How does a small helical protein grip a surface that offers exposed backbone, small nonpolar side chains and scattered charges? Backbone needs well-aligned hydrogen bonds, small side chains need a close fit, and charges need partners that can compete with water. That is the problem posed by our target, a thioesterase domain-containing protein from Sphingomonadales.

The target sequence is: MAEGPWAGWSCWTDTAPGTFLDSAIGTSYSRSDAADRATVMLESRPSHANRLGLLHGGLLAAFADHAYFAALAAMGRPEQAAAVTVDLGMQYCGSGKIGPVLRAEVELLRETGRLMFLRLTVFQDDDLIAASNATVRKAPEARKPLSK

Our starting minibinder, 93 residues long, is: SERRRRLERLRREHKRLAERGARWLEALERGEADEAEAERIIRALKEVARAFGLPDEDLAAYVTQQMHMAASQRGVPVSKENLARLYELARRL

Folding the sequences together gives this model.
């Protein structure tokens, strides 16, 4: 039987020591909501705080950037792990707290042959913390990968 | 299109391998894991990841995360110690 509050979610943990995901962001969880929507959750922790003890704006931007890729995988696009963010916009709508879970609600707006356009909104409970948009460029297609 | 069909085949293979990896991680948590099976899964997932365009230096972390994600989706908790063991095996292969 499933255990814990995150049973059934995809767990995002980077096990390589010293990586940005491991050291700065921490473990997050993703779930598909639809073909073009996903939810990404991050448990906040003291290291995410700015000098005032509120969520650091840099942490929110890093979480948003990560959440786009976690969401794409949840939406059935695991190959987009090789993609790169071309631009990322952040609007800091409210002060975030340490303690409550961050919830990113992610939407894939449009996918072309080379680009993906996304947006997301970050909440803690019902409090709006941030909004974001991003353009992601797909990796060039690799040649004959399974024949080697 | 031909590109779409190839991508769809890669996605299916990725999913099968990740799920096989999840079952291997479940066995590891029980102390029953077969290392030769892990090596087969890891090598195959690396090939799919290369086809996705991931660089070689990212493959061990990618495979570890994908197997862990699949285990999490099955409700199988995996210890940090066993994830580190998987990562070190993947890094060596």
């Amino acid at each position: 039987m499933a255990e814990g509050p995150w049973a059934g979610w995809s767990c995002w943990t980077d096990t390589a020591p010293g990586t940005f995901l491991d050291s700065a962001i921490g473990t997050s969880y993703s779930r598909s909501d639809a073909a073009d929507r996903a939810t990404v959750m991050l448990e906040s922790r003291p290291s995410h705080a700015n000098r005032l003890g509120l969520l650091h704006g840099g942490l929110l931007a890093a979480f948003a950037d990560h959440a786009y890729f976690a969401a794409l995988a949840a939406m059935g696009r695991p190959e987009q792990a090789a993609a790169v963010t071309v631009d990322l916009g952040m609007q800091y709508c409210g002060s975030g707290k340490i303690g409550p879970v961050l919830r990113a609600e992610v939407e894939l707006l449009r996918e072309t042959g080379r680009l993906m356009f996304l947006r997301l909104t970050v909440f803690q409970d019902d409090d709006l913390i941030a909004a974001s948009n991003a353009t992601v460029r797909k990796a060039p297609e690799a040649r004959k990968p399974l024949s080697k | 299109s031909e590109r779409r069909r190839r991508l769809e085949r890669l996605r299916r293979e990725h999913k099968r391998l990740a799920e096989r990896g999840a079952r291997w991680l479940e066995a590891l948590e029980r102390g029953e894991a077969d290392e030769a099976e892990a090596e087969r899964i890891i090598r195959a997932l690396k090939e799919v990841a290369r086809a996705f365009g991931l660089p070689d230096e990212d493959l061990a972390a990618y495979v570890t995360q994908q197997m862990h994600m699949a285990a999490s989706q099955r409700g199988v908790p995996v210890s940090k110690e066993n994830l580190a063991r998987l990562y070190e095996l993947a890094r060596r292969l």

Nobody has measured binding here, so every structure and outcome is a computed prediction. Binder helix 3 lies along target residues W9 to T15, while helices 1 and 2 meet target P78 and E79. We compare each mutant with the reference, the best design so far.

If we swap in L10V/R50P/A51Y, does the binder hold on any differently? Yes, its predicted hold is far weaker. In the reference, binder L10 rests against target L146, while binder R50 and A51 graze target A142. The mutant cannot be placed reliably. Proline may disrupt helix 2, or tyrosine may crowd a space that suits alanine, but we cannot separate the substitutions.

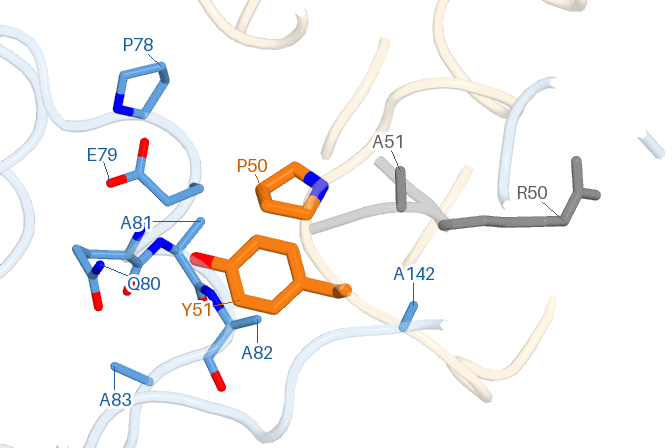
A51Y and R50P are laid onto the earlier pose near target P78 to A83 and A142, with old side chains gray, new ones orange and target residues blue. Here and below, any dashes link polar atoms that lie close in one sampled model; the text counts only contacts that most of the models share.

I'm tempted to drop R6K/L54F/M69Q from the panel. Would that mean missing a better binder? No, drop it; predicted binding falls sharply. Binder R6 normally meets target P145, L54 meets target A82, and M69 covers target S10 and W12. No dependable arrangement emerges for the mutant. Polar glutamine may be a poor replacement for methionine against tryptophan, though either other substitution could contribute.

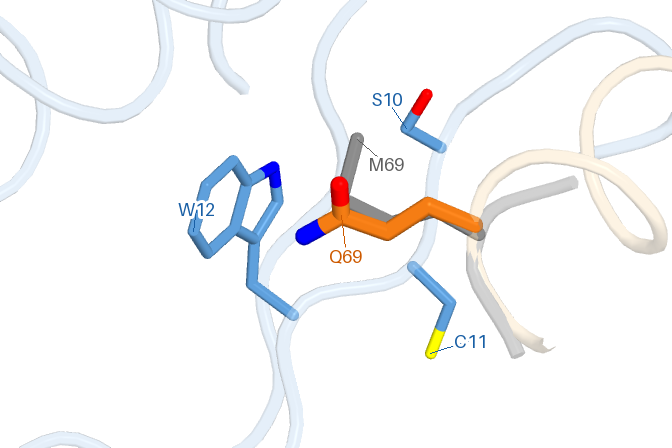
M69Q is shown with target S10, C11 and W12.

Is L54H/Q73N/Y87F something I'd regret ordering? Probably; modelled binding is much worse, with no trustworthy placement. Besides changing the leucine against target A82, it shortens binder Q73, which hydrogen-bonds to target S10, and removes the hydroxyl of binder Y87 near target T15 and A16. Asparagine keeps the amide but might lack the reach.

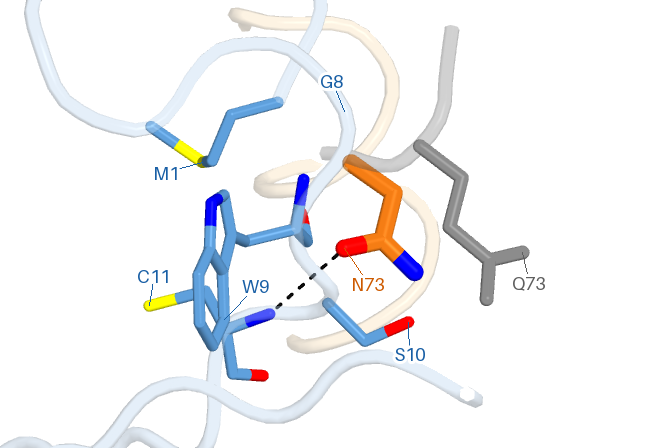
Q73N appears beside target M1 and G8 to C11.

Does G75Y/K80V lose affinity? Yes, the predicted loss is large. Binder G75 only brushes target A2 and E3, as K80 does target T13, so these contacts hardly explain why the mutant has no clear position. Perhaps the loop needs backbone angles that glycine adopts most easily.

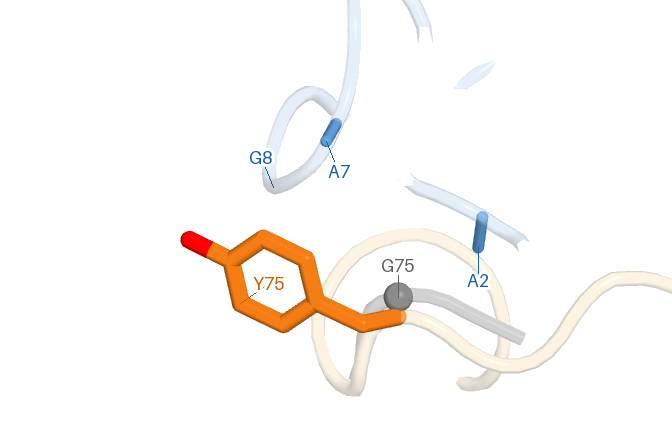
G75Y is drawn with target A2, A7 and G8.

What's the binding outcome of G53E/S72N/Y87F? A steep predicted reduction, leaving the complex uncertain. Binder S72 sits against target S10 and C11 and hydrogen-bonds to the backbone of target W9, where asparagine may be too large. However, we also replace a loop glycine near target A82 and again remove the binder Y87 hydroxyl.

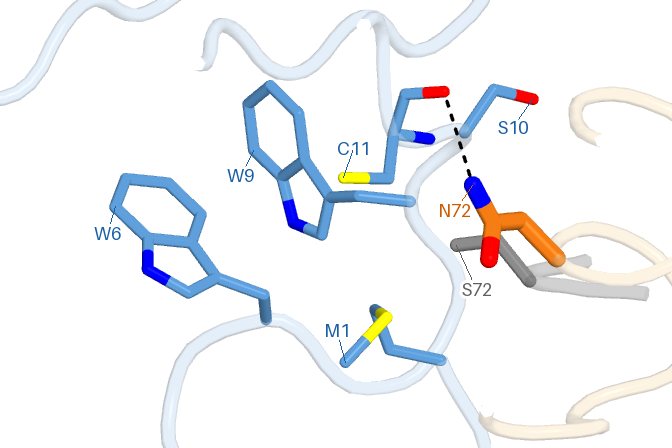
S72N is shown among target M1, W6 and W9 to C11.

If we try A22G/P55R, does the grip change? Yes, it is predicted to improve. Neither position 22 in binder helix 1 nor loop position 55 touches the target consistently, before or after, so contacts do not explain the gain. An effect on the binder's shape or charge is possible. Both substitutions enter the reference.

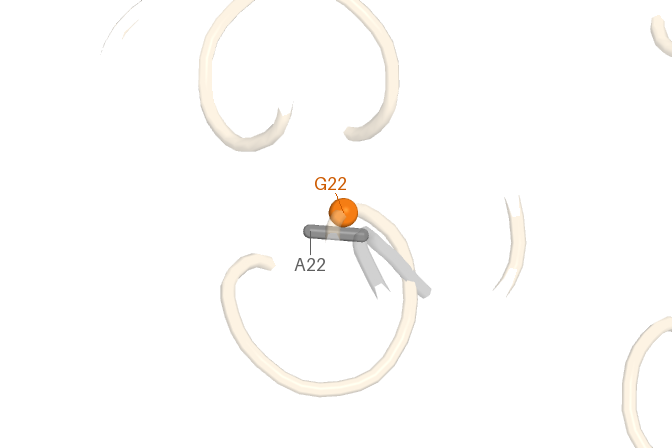
A22G is shown with no target residue close enough to draw.

Would dropping R11Q/L54Y mean missing a better binder? No; computed binding declines severely, and no reliable complex remains. Binder R11 forms a salt bridge with target E79, lies against target P78 and hydrogen-bonds to the backbone of target G76. Glutamine would ease repulsion from nearby target R77 but forfeit the salt bridge. A bulkier residue facing target A82 may also hurt.

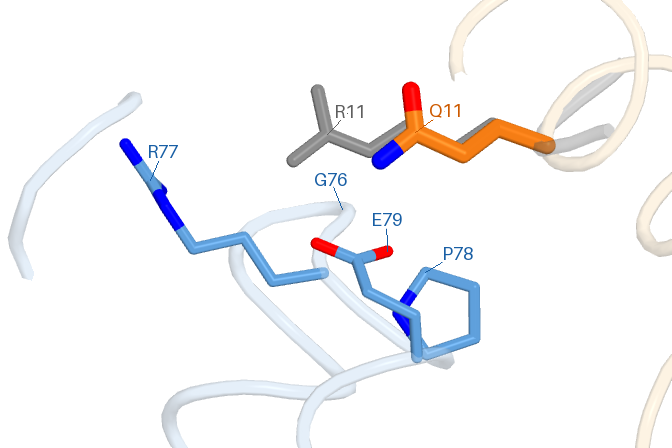
R11Q is laid onto the earlier pose beside target G76 to E79.

Would I regret ordering L7R/R55P? Probably; expected binding is far worse. Binder position 7 trades packing against target E79 for a salt bridge with target E141, and binder L83 gains contact with target T15. Position 55 still makes no lasting contact. Either the lost leucine or the restored proline could be responsible; evidently a new salt bridge does not guarantee improvement.

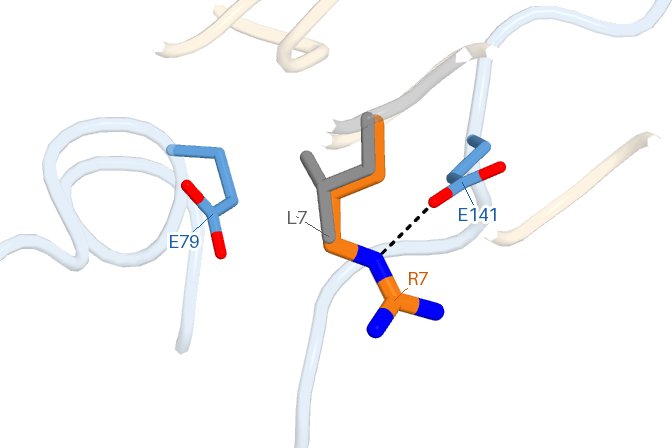
L7R appears with target E79 and E141.

Does L86A lose affinity? No, predicted affinity is about the same. This position in binder helix 4 has no persistent target contact as leucine or alanine, which may explain its tolerance. Binder S72 stops packing against target S10, at no evident cost. The reference keeps leucine.

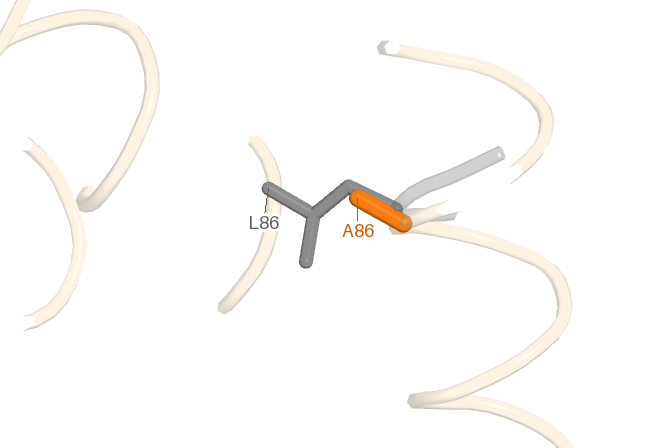
L86A is shown without any target residue in drawing range.

What's the outcome of E13R/D58Q/L86A? A predicted improvement. Binder E13 has no regular target partner, whereas R13 lightly touches target L146 and S147; binder positions 58 and 86 remain without stable contacts. Since L86A alone changes little, the charge substitutions are the likelier cause, perhaps because a more positive binder suits a site bearing glutamates. All three join the reference.

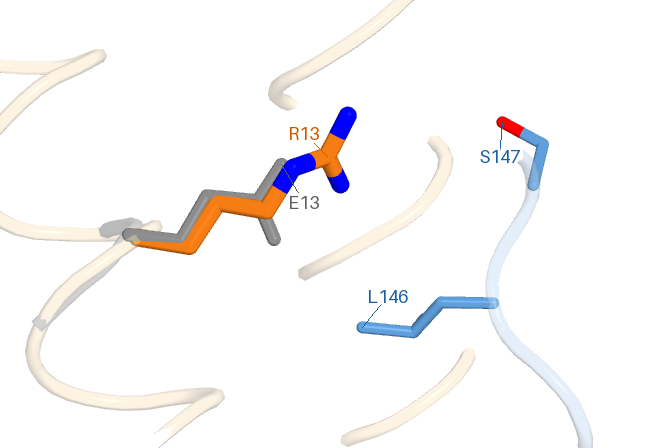
E13R is drawn beside target L146 and S147.

If we swap in L7R/A51V/F52R, does the binder hold differently? Yes, it loses much of its modelled hold and has no credible placement. Binder L7 and F52 both lean on target E79, F52 also covers target P78, and A51 skims target A142 and L146. Arginines look attractive near glutamate, but this patch may depend on the nonpolar packing they replace.

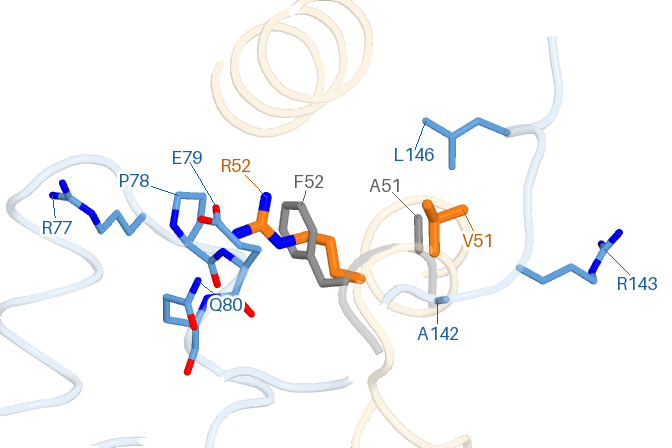
F52R and A51V are laid onto the earlier pose near target R77 to Q80, A142, R143 and L146.

Suppose I drop L54Y/T64I/L83A. Do I miss a better binder? No, predicted binding is far poorer. Binder Y54 retains contact with target A81 and A82 and adds a hydrogen bond to the backbone of target P78. Binder I64 still meets target T15, but A83 scarcely reaches it where leucine packs. Elsewhere, binder R11, Y62 and H68 lose their packing against target P78, A81 and C11, respectively, suggesting that the wider fit suffers.

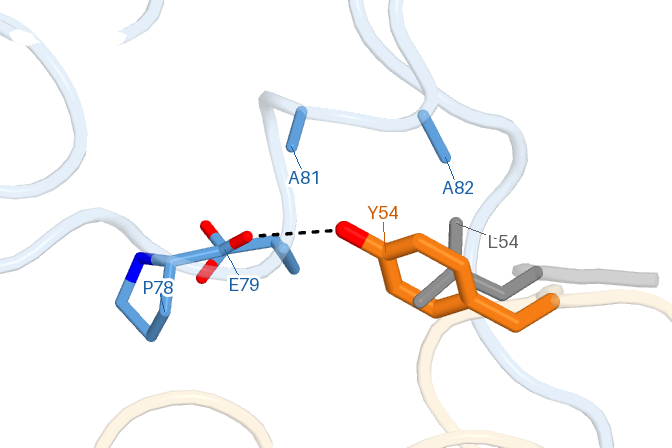
L54Y is shown with target P78, E79, A81 and A82.

Is R11M/R74D/G75A an order I'd regret? Probably; computed binding is much worse, and the mutant's position is unresolved. Methionine cannot reproduce binder R11's salt bridge with target E79 or its side-chain hydrogen bond to target G76. That fits the R11Q-containing mutant, but we also reverse a charge at binder position 74, off the interface, and replace the glycine skirting target A2, E3 and A7.

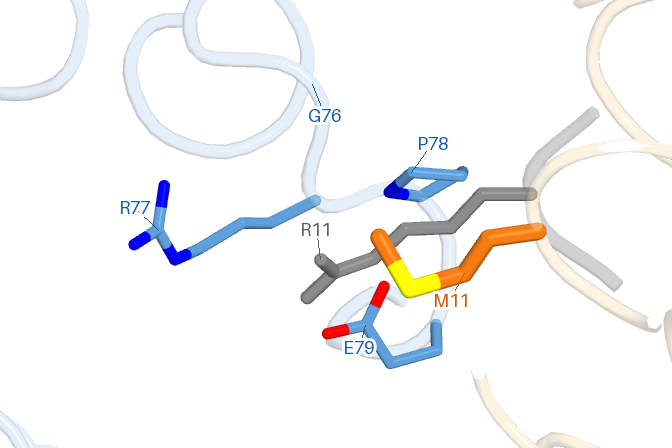
R11M appears beside target G76 to E79.

Does Q65Y lose affinity? Yes, predicted affinity falls. Binder Q65, in helix 3, lies against target W12 and hydrogen-bonds to the backbone of target C11. Tyrosine keeps the W12 contact, reaches target T13 and D14, and hydrogen-bonds to D14 instead. This single substitution suggests that the bond to the strand's backbone is worth more than the added surface.

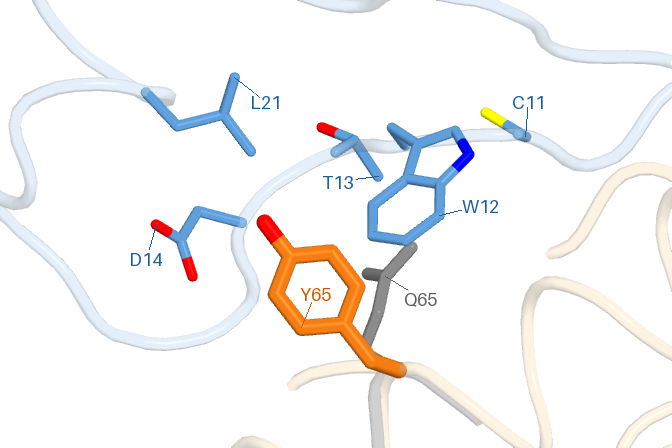
Q65Y is drawn with target C11 to D14 and L21.

What does H14N do to binding? It brings a predicted improvement. Both histidine and asparagine at this site in binder helix 1 rest against target P78, while binder Q73 loses packing against target S10 but keeps its hydrogen bond. The contacts offer no clear explanation, though a smaller side chain may fit better beside the proline. H14N enters the reference.

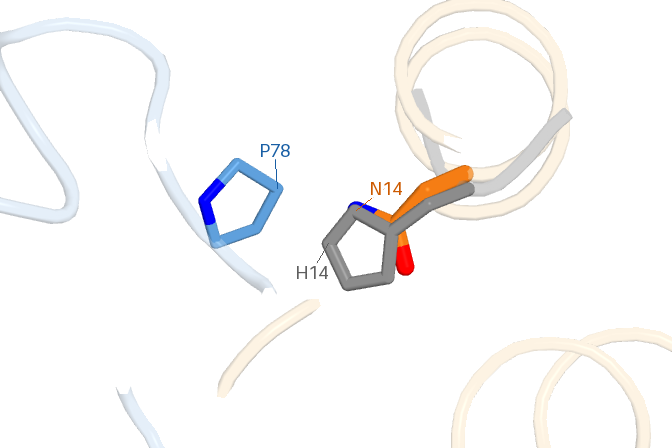
H14N is shown beside target P78.

If we swap in N14W/Y87S, does the hold change? Yes, it is predicted to weaken greatly. Binder W14 still meets target P78, but Y87, which now packs against target T15 and A16, becomes a serine that only grazes T15. Binder Y62 gains a hydrogen bond to the backbone of target P78, and Q73 regains packing against target S10, without compensating. Extra bulk at 14, the missing ring at 87, or both may be responsible.

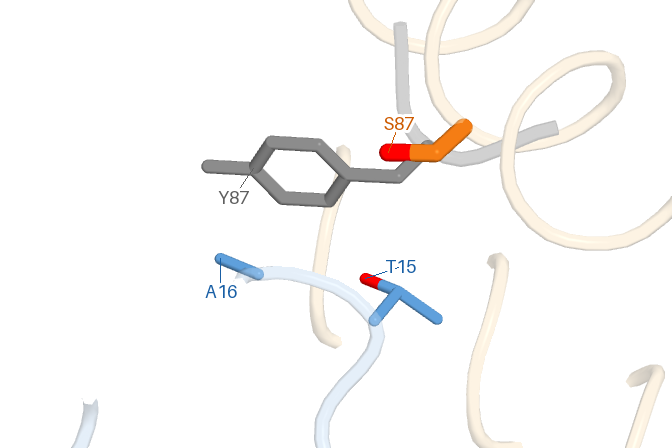
Y87S appears with target T15 and A16.

The best design overall carries E13R/H14N/A22G/P55R/D58Q/L86A. It is predicted to bind far better than the start, with a confidently modelled interface.

Its sequence is: SERRRRLERLRRRNKRLAERGGRWLEALERGEADEAEAERIIRALKEVARAFGLRDEQLAAYVTQQMHMAASQRGVPVSKENLARAYELARRL

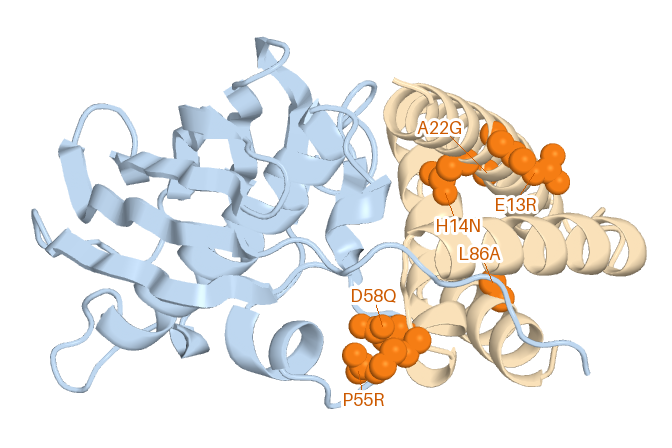
The final complex shows the target in pale blue and the binder in pale orange, with side chains that differ from the start as orange spheres.

So what does this target want from a binder? Along the target's W9 to W12 stretch, the predictions favor hydrogen bonds to backbone from binder Q65, S72 and Q73, supported by packing from H68 and M69. Binder T64 and aromatic Y87 cover target T15. Around target P78 to A82, they favor nonpolar packing from binder L7, F52, L54 and Y62, with a compact asparagine at 14. Binder R11 and R3 supply positive partners for target E79 and E141, and the favored designs also carry more positive charge outside the main contacts.

The predictions disfavor tyrosine at binder position 65. More tentatively, because these substitutions come in groups, they disfavor rings at 54, arginine at 7 or 52, proline within helix 2, and loss of binder R11, G75 or the ring at 87. Above all, they favor preserving the existing close fit over adding contacts at its expense.